# Fitting a helical minibinder to a bacterial amidohydrolase

The target is a bacterial protein of the amidohydrolase family. The site consists mostly of loops, edged by short stretches of helix, and mixes nonpolar side chains with charged and polar ones.

Target sequence: MDAARIIDSHIHCGIQCSHLPFEGIAPLLDQAGITDACLFAPVEDIYDRDDFHFEDTAEWRRIRCAANHYLLDLADRGESIFPYLFVWNDFALEELQRPYRGIKWHRHTDEPEYHYDDPRCAAILAEITRRQLPVVLEESYANTLRFIRKLAPEAVIIIPHLGALNGSYRALEQTGIWKLDNVYADSALATTGEMRHFLEHYGPDKLLFGSDFPFGDPGHELRKITRLGLSPEDFNKVVCGNILGLFDAAEGP

The starting binder has 85 residues and meets the site with helices 3 and 4.

Starting sequence: MDDDDEALINLFFQAMDNEDLREKLLEFLRRKFTDADALRRFYEKIMRAMFRIFRELGVPPDEQRSAYRNVHDIFMEVLMEFDER

Modelled complex:
């Protein structure tokens, strides 16, 4: 028996500098039998990923704010979504007073860097950690380890793609971070072999279904989970129970 | 974006309506990439370039989604073959 709720934990949705409005996403989810989505803004609505020397501006801060607030507005309208705050180098601690359900912390090694030495970074990480807000963390291999081991060692971390863009699944496994109780993974664009290895060695409580829409198709990515042949209990954990458990453990604003 | 990336994006678009070209593209990807990590890095690079091009050209959302789905289908076909390893 399939789970009553199926939650895609990894979907980009935004209308500022990107054209991924929720009304275009919702029918795709419905067609796939996906009932809920965790949404965060596309990178393009947050910073200029193609300008390695990008310097933040008042206009970019306004665009970023609008991008994050769009998702809050969707939740406030009653859409079946969980809005995330995409954090950038303004480290907007005041935004945590709003009802975001998680954090997107994202850059690739060929993109502008987070200013980890900024005191505002430590401040927002302390609050994120105190509230146990789940953090979808995509960073370089070195900074993934720095984040998890040093910067926010008690934060709840979701590593997308089973770590494919944080170094690799295998490289991260060799570090021992998959054994940590506060570290989870999502399945977006992962191979069946990676998912089976993860489930066998670390268990079904630490894996989340995600698609990485628009870069992954939610229906195709969900079928990857179905084809694993999990017990009904474990399937429900992966597509629903695990992410809801993270939200239940987090403190509100 | 370099010229090679643009040419590959154009091949992905052409493959949407051309099964022979689609098969040649699959064969190319199979030969070029020896592991899943390299393929996923390439995929992310191509999708970022497509997203940027679509924004610059004002491509209608429905056409964008069709293109993403086609590229995802091709990518996943090759990616899942690494499960045999």
């Amino acid at each position: 028996m399939d789970a009553a709720r199926i939650i895609d934990s990894h979907i980009h949705c935004g209308i500022q500098c990107s054209h991924l409005p929720f009304e275009g996403i919702a029918p795709l989810l419905d067609q796939a039998g996906i009932t809920d989505a965790c949404l965060f803004a596309p990178v393009e609505d947050i910073y200029d990923r193609d300008d390695f020397h990008f310097e933040d501006t008042a206009e970019w801060r306004r665009i970023r704010c609008a991008a994050n607030h769009y998702l809050l507005d969707l939740a406030d309208r009653g859409e079946s979504i969980f809005p995330y705050l995409f954090v950038w180098n303004d480290f907007a601690l005041e935004e945590l007073q709003r009802p975001y359900r998680g954090i997107k912390w994202h850059r690739h090694t060929d993109e502008p860097e987070y200013h980890y030495d900024d005191p505002r970074c430590a401040a927002i990480l302390a609050e994120i950690t105190r509230r146990q807000l789940p953090v979808v963390l995509e960073e370089s291999y070195a900074n993934t380890l720095r984040f998890i081991r040093k910067l926010a060692p008690e934060a709840v971390i979701i590593i997308p793609h089973l770590g494919a863009l944080n170094g690799s699944y295998r490289a991260l496994e060799q570090t021992g971070i998959w054994k940590l109780d506060n570290v989870y993974a999502d399945s977006a664009l992962a191979t069946t072999g990676e998912m089976r290895h993860f489930l066998e060695h670390y268990g079904p409580d630490k894996l989340l279904f995600g698609s990485d829409f628009p870069f992954g198709d939610p229906g195709h990515e969900l079928r990857k989970i179905t084809r694993l042949g999990l017990s009904p209990e474990d399937f429900n954990k992966v597509v629903c129970g695990n992410i809801l458990g993270l939200f239940d453990a987090a403190e509100g604003p | 974006m370099d010229d090679d990336d643009e040419a590959l994006i154009n091949l992905f678009f052409q493959a949407m309506d051309n099964e022979d070209l689609r098969e040649k593209l699959l064969e190319f990807l199979r030969r070029k990439f020896t592991d899943a990590d390299a393929l996923r890095r390439f995929y992310e690079k191509i999708m970022r370039a497509m997203f940027r091009i679509f924004r610059e050209l004002g491509v209608p959302p429905d056409e964008q989604r069709s293109a993403y789905r086609n590229v995802h289908d091709i990518f996943m076909e090759v990616l899942m073959e690494f499960d045999e390893r």

All structures and binding outcomes here are computed predictions, and none has been measured. Each candidate is built on the best design so far, called the parent, and compared with it. Edited residues always belong to the binder.

## Helix 4 and the charged contacts of helix 3

The first candidate is H72A. H72 lies in helix 4 against target G216, D217, H220 and E221, with hydrogen bonds to E221 and the D217 backbone. By the model, the candidate is more likely to bind, and it becomes the parent. Alanine only grazes target F215 and D217, while binder E44 gains contact with F215. The helices may settle differently without the histidine, though the contacts do not clearly explain the gain.

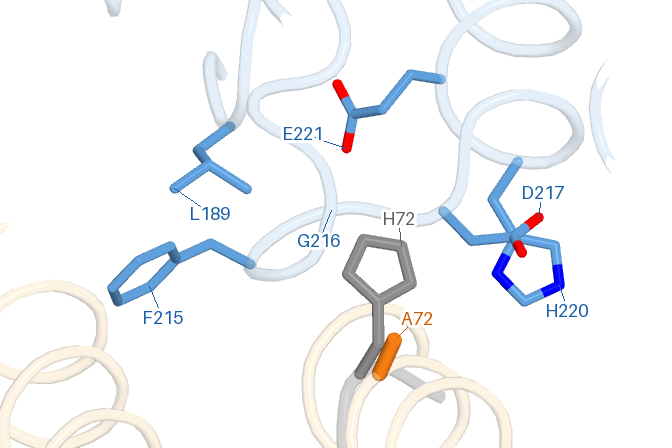
H72A near target G216, D217, H220 and E221, with the old side chain gray, the new one orange and target residues blue. Each close-up shows one of several predicted models, with close polar atoms joined by dashes; the text follows the consensus of the predictions, so the two can differ.

R55Y + M76E changes a helix 3 arginine with no steady contact and a helix 4 methionine resting on target K224. It scores far below the parent, with no reliable placement on the target. Glutamate could pair with K224 but might be repelled by target E221, and the tyrosine's share is unknown.

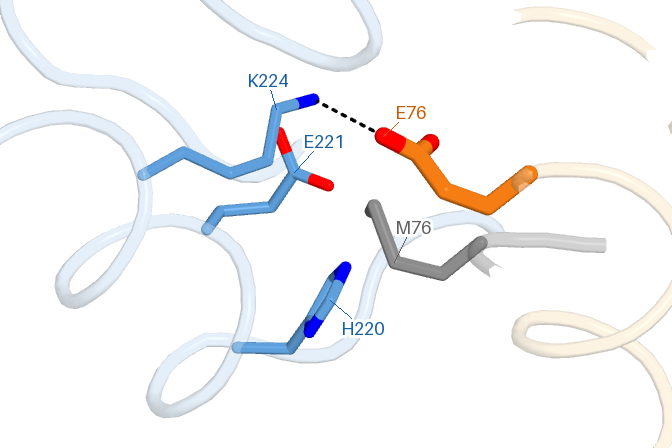
M76E beside target H220, E221 and K224.

D37N + R48Y alters two helix 3 residues: D37 sits near the like-charged target E194, and R48 forms salt bridges with target D50 and E111. The candidate is far less likely to bind, by the model, and has no dependable pose. Losing the arginine's bridges may cost more than is saved by easing the repulsion.

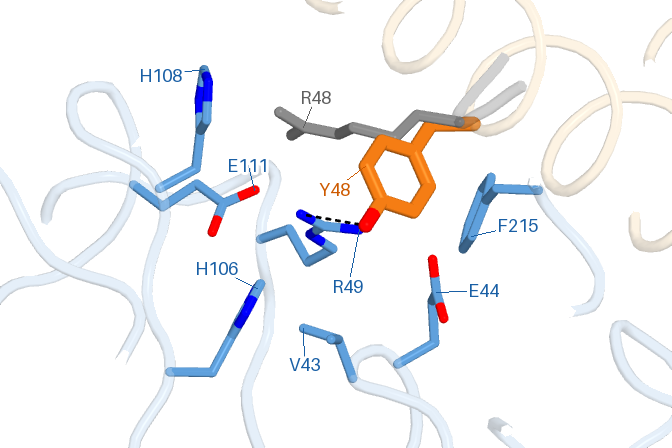
R48Y among target R49, H108, E111 and F215.

Next is R40V + E44L, also in helix 3. R40 touches target A164 and L189, hydrogen-bonds to the L189 backbone and pairs with E194. Binder E44 pairs with target R49 and touches H108 and F215. This scores below the parent. Valine still meets A164 and L189, and leucine meets L165, L189 and F215, but that packing apparently cannot make up for the lost polar bonds.

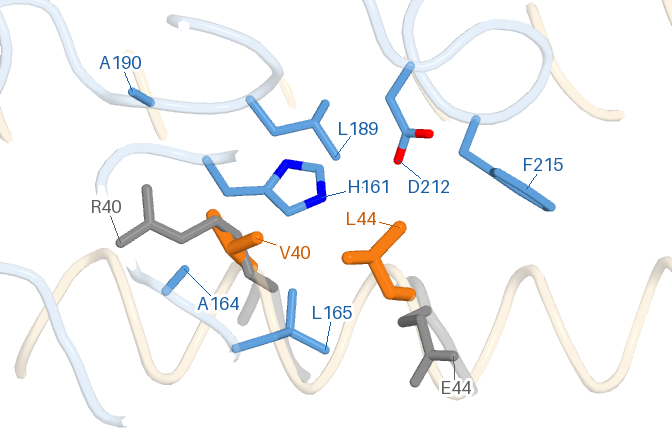
R40V + E44L near target A164, L165, L189 and F215.

## The nonpolar center and the threonine edge

F51S + Y68T + L79E spans both helices. F51 rests on target H19, P214 and F215, Y68 on P214, and L79 on L189 and T191. The result scores far below the parent. Serine and threonine scarcely reach the target, and E79 pairs with target K224. Stripping nonpolar cover from around P214 is a likely cause.

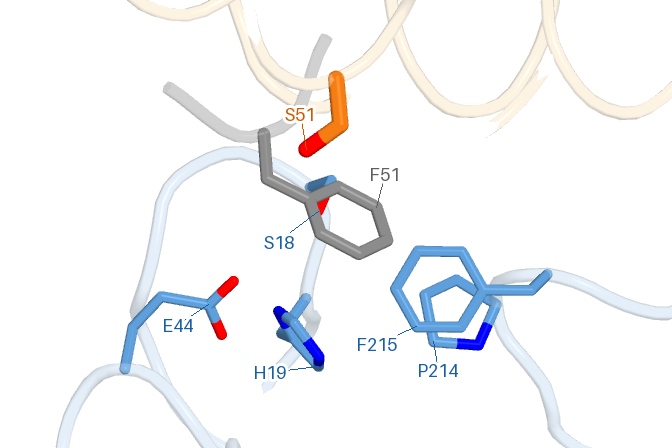
F51S near target S18, H19, P214 and F215.

E44R + M47D replaces the partner of target R49 and a helix 3 methionine lying on target P214 and F215. By the model, binding is much less likely, and no convincing complex forms. Arginine would face a like charge and aspartate a nonpolar surface, so either could be responsible.

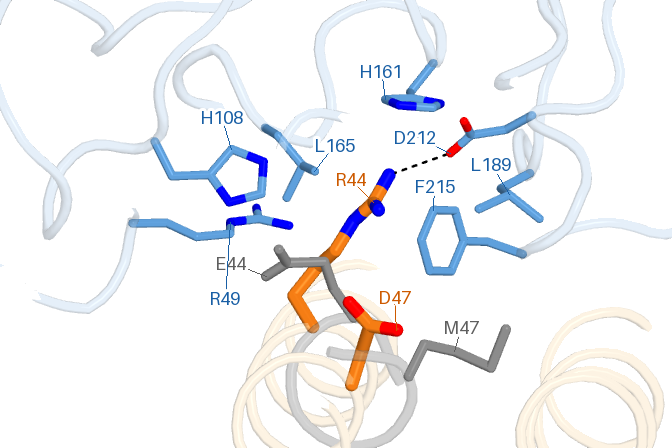
E44R + M47D near target R49, H108 and F215.

M76D alone swaps the methionine on target K224 for a short acid. It scores far below the parent, and its position on the target is uncertain. This parent may depend on the methionine's packing, but there are no reliable new contacts to test that idea.

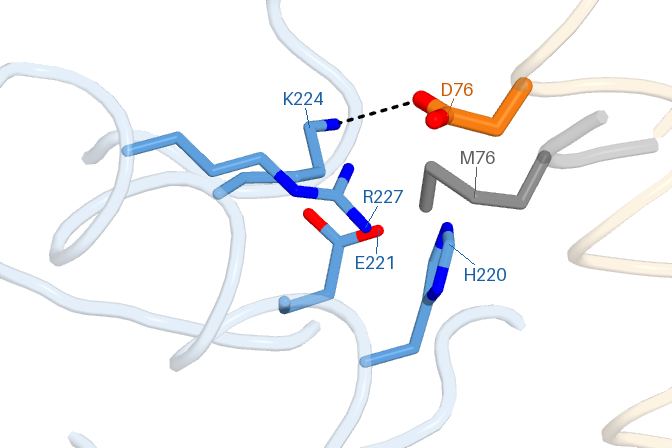
M76D beside target H220, E221 and K224.

R40Y + D83Q edits the partner of target E194 and a helix 4 aspartate that hydrogen-bonds to target T191, T192 and the G193 backbone. The model rates it far less likely to bind and cannot place it confidently. Both edits remove charges suited to their surroundings, plausibly weakening two neighboring anchors.

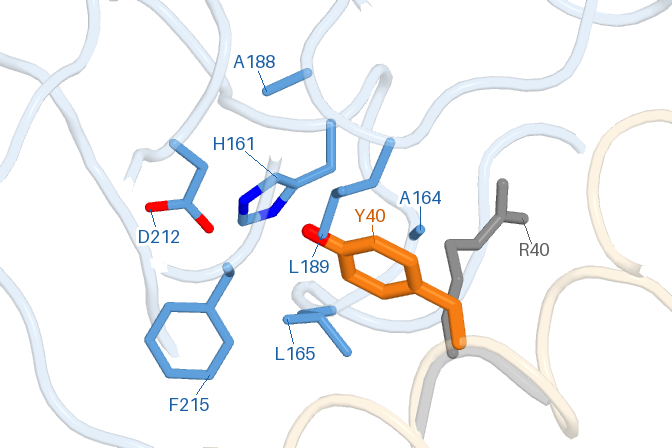
R40Y laid onto the parent's pose, near target A164, L165 and L189.

In R48I + Q64R + D83F, R48 bridges to target D50 and E111, Q64 in helix 4 brushes target S18, H19 and L20, and D83 holds the threonine edge. The score falls far below the parent's, without a settled pose. Isoleucine and phenylalanine cannot make the old side chains' polar bonds, which may explain the drop.

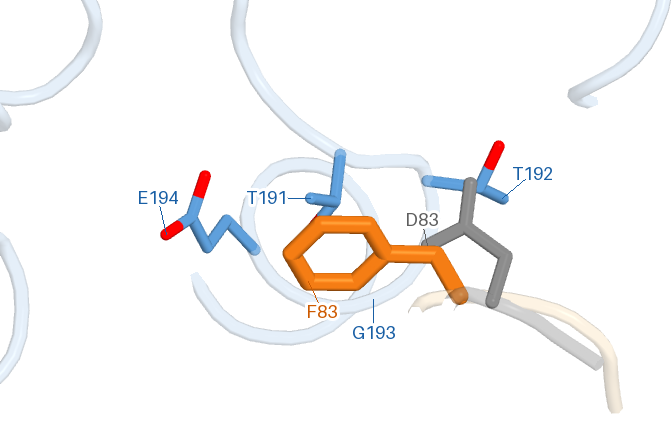
D83F laid onto the parent's pose, beside target T191, T192 and G193.

## The leucine patch and the loops around L189

R41F + R65L changes R41 in helix 3, which barely reaches target L165, and R65 in helix 4, which lies on target L20 and L28 and hydrogen-bonds to the G24 backbone. The candidate scores above the parent and replaces it. F41 has no steady contact, while L65 nestles against target L28 and F213. Leucine probably suits this greasy patch better than a charge does, although neither edit is tested alone.

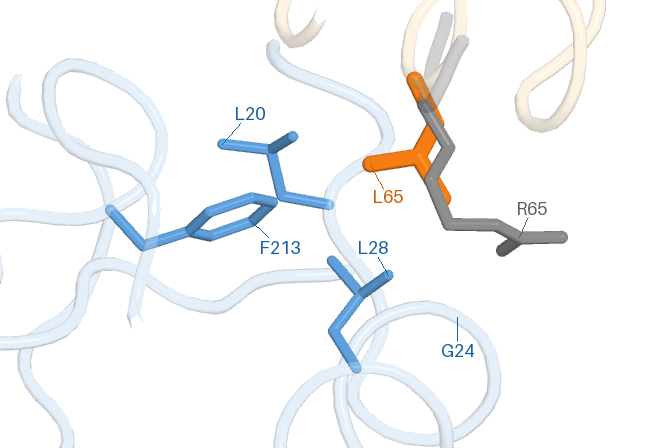
R65L among target L20, G24, L28 and F213.

R40Y + E44V replaces the binder's partners for target E194 and R49. It is less likely to bind, by the model. The binder shifts: Y40 now reaches target H220 and E221, V44 touches L189, and binder Y43 loses its hold on target F215. The two salt bridges may help keep helix 3 in register.

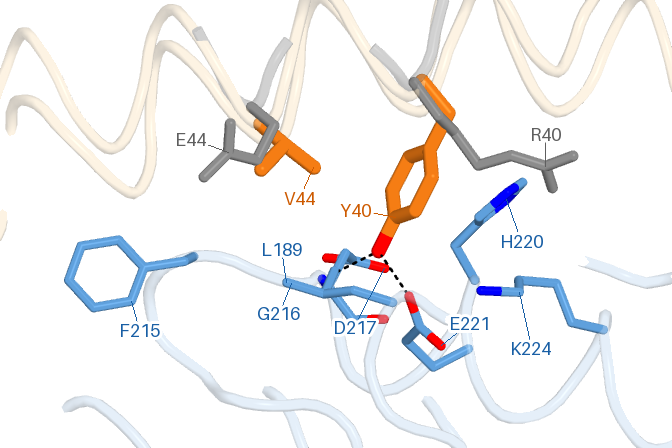
R40Y + E44V near target L189, D217, H220 and E221, with the parent laid onto the new pose.

Y43H + P61E + M80E follows. Y43 in helix 3 touches target F215 and hydrogen-bonds to its backbone. In helix 4, P61 skims target H19 and M80 rests on K224. The model finds the candidate more likely to bind, and all three edits pass to the new parent. H43 keeps both F215 interactions, E61 meets target P21, and E80 hydrogen-bonds to the side chain and backbone of target T192. Those added bonds may help, but the credit cannot be divided.

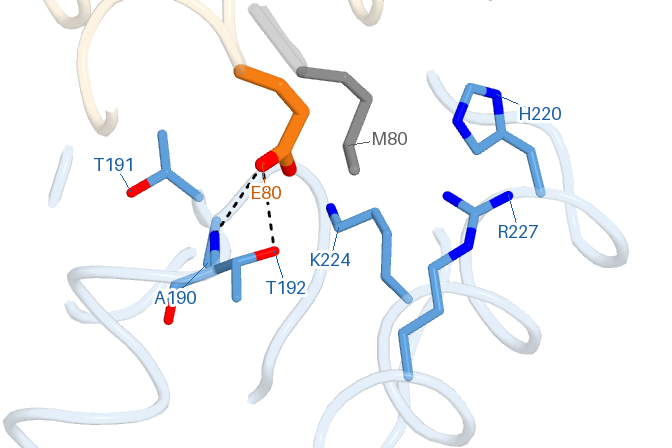
M80E near target T191, T192 and K224.

R40E + E44D + Y68E reverses the charge facing target E194, shortens the acid paired with target R49 and replaces the ring on target P214. It scores far below the parent and finds no trustworthy pose. Repulsion from E194, a shorter reach and lost nonpolar packing could all contribute.

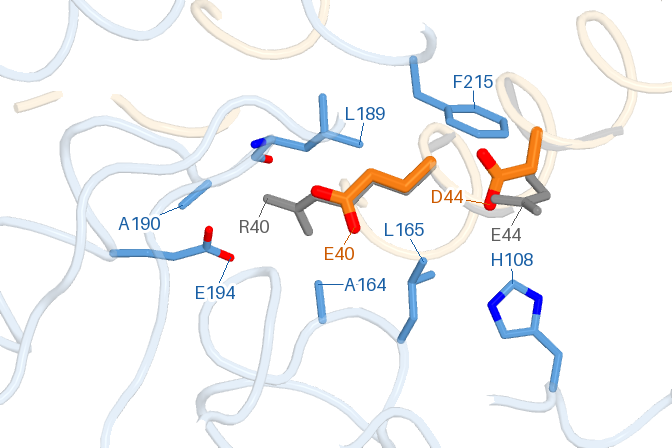
R40E + E44D laid onto the parent's pose, near target H108, L189 and E194.

## Along the P214 to K224 stretch

M47R + R69N + A72V edits three residues facing this stretch. M47 covers target P214 and F215, R69 in helix 4 pairs with target D217 and touches L28, and A72 meets target G216. Binding is far less likely, by the model, with no clear docking position. A charge on the nonpolar center and a lost salt bridge are plausible causes, and valine is also a poor helix former.

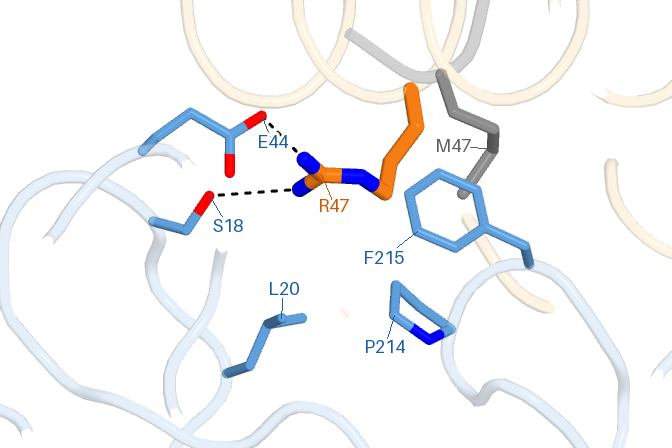
M47R near target L20, P214 and F215.

M76D returns on the current parent, where the methionine touches target L189, H220 and K224. This time it scores about level with the parent, which stays. Aspartate hydrogen-bonds to H220 and pairs with K224, though it sits near the like-charged target E221. Binder E80 also pairs with K224. The edits adopted since the earlier attempt seem to make the methionine dispensable, so an edit's effect can depend on its background.

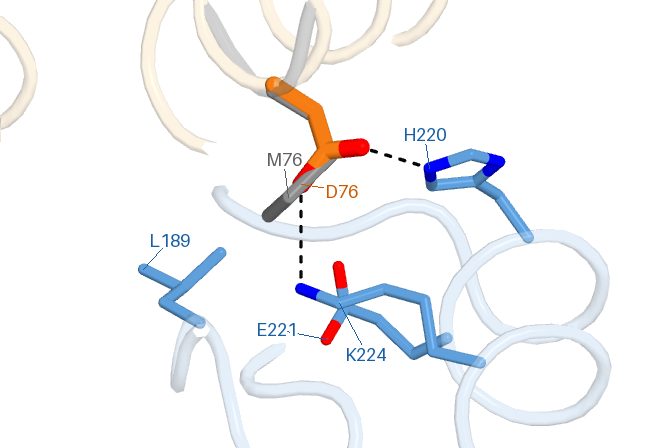
M76D among target L189, H220, E221 and K224.

E44Y + R55W + L65F places aromatics where binder E44 pairs with target R49, R55 touches target C17, and L65 meets target L20 and F213. By the model, it is about as likely to bind as the parent and is not carried forward. Y44 lies on target H108, L165 and F215, W55 spans C17 to H19, and F65 spreads across the leucine patch. The extra packing may only offset the lost R49 bridge and the lost bonds from binder E80 to target T192.

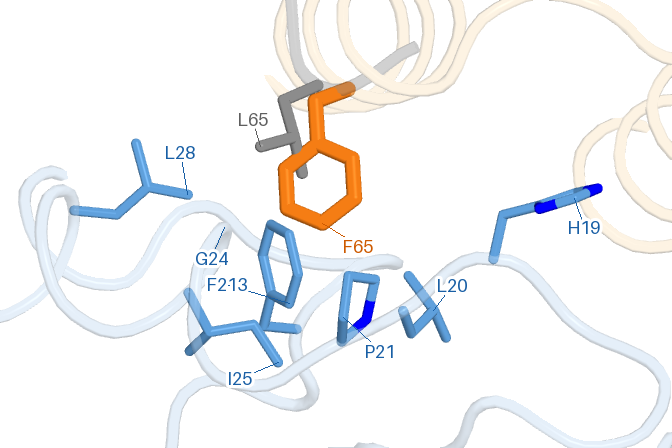
L65F among target L20, P21, I25, L28 and F213.

F51I + Y68F + A72Y changes a ring on target E44, P214 and F215, another on P214, and the alanine on G216. It scores about the same as the parent, which is retained. I51 and F68 both keep contact with P214, probably preserving enough nonpolar cover. Y72 regains much of the original histidine's footprint, including a hydrogen bond to target E221, so small size alone is unlikely to explain the earlier gain from alanine.

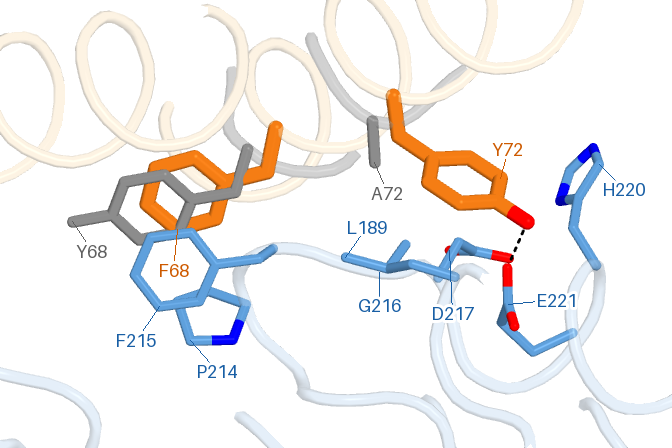
Y68F + A72Y near target P214, G216, H220 and E221.

## The whole interface

The best design carries R41F + Y43H + P61E + R65L + H72A + M80E. It scores far above the start, with a confidently predicted interface.

Final sequence: MDDDDEALINLFFQAMDNEDLREKLLEFLRRKFTDADALRFFHEKIMRAMFRIFRELGVPEDEQLSAYRNVADIFMEVLEEFDER

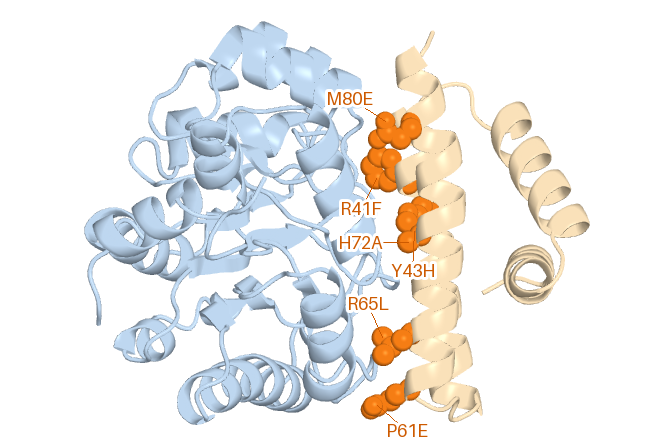
The final complex, with the target pale blue, the binder pale orange and side chains that differ from the start as orange spheres.

The predictions favor nonpolar cover over target P214 and F215, supplied by binder M47, F51 and Y68, with isoleucine at 51 and phenylalanine at 68 tolerated in combination. Binder position 43 suits a ring that can hydrogen-bond to the F215 backbone, and position 65 a nonpolar side chain for the patch around target L20, L28 and F213. Alanine beats histidine at 72, the only gain traced to a single edit.

Around that center, the predictions favor binder arginines at 40, 48 and 69, facing target E194, D50 with E111, and D217 respectively, and acids at 80 and 83 for the threonine edge. Binder position 44 works with glutamate toward target R49, or with tyrosine alongside other aromatic edits. Methionine is the safer choice at 76, since aspartate is tolerated in only one background. Most of these preferences rest on combined edits, but they argue against charged or small polar residues on the nonpolar center, against giving up R40, R48 or D83, and against expecting more contacts alone to improve predicted binding.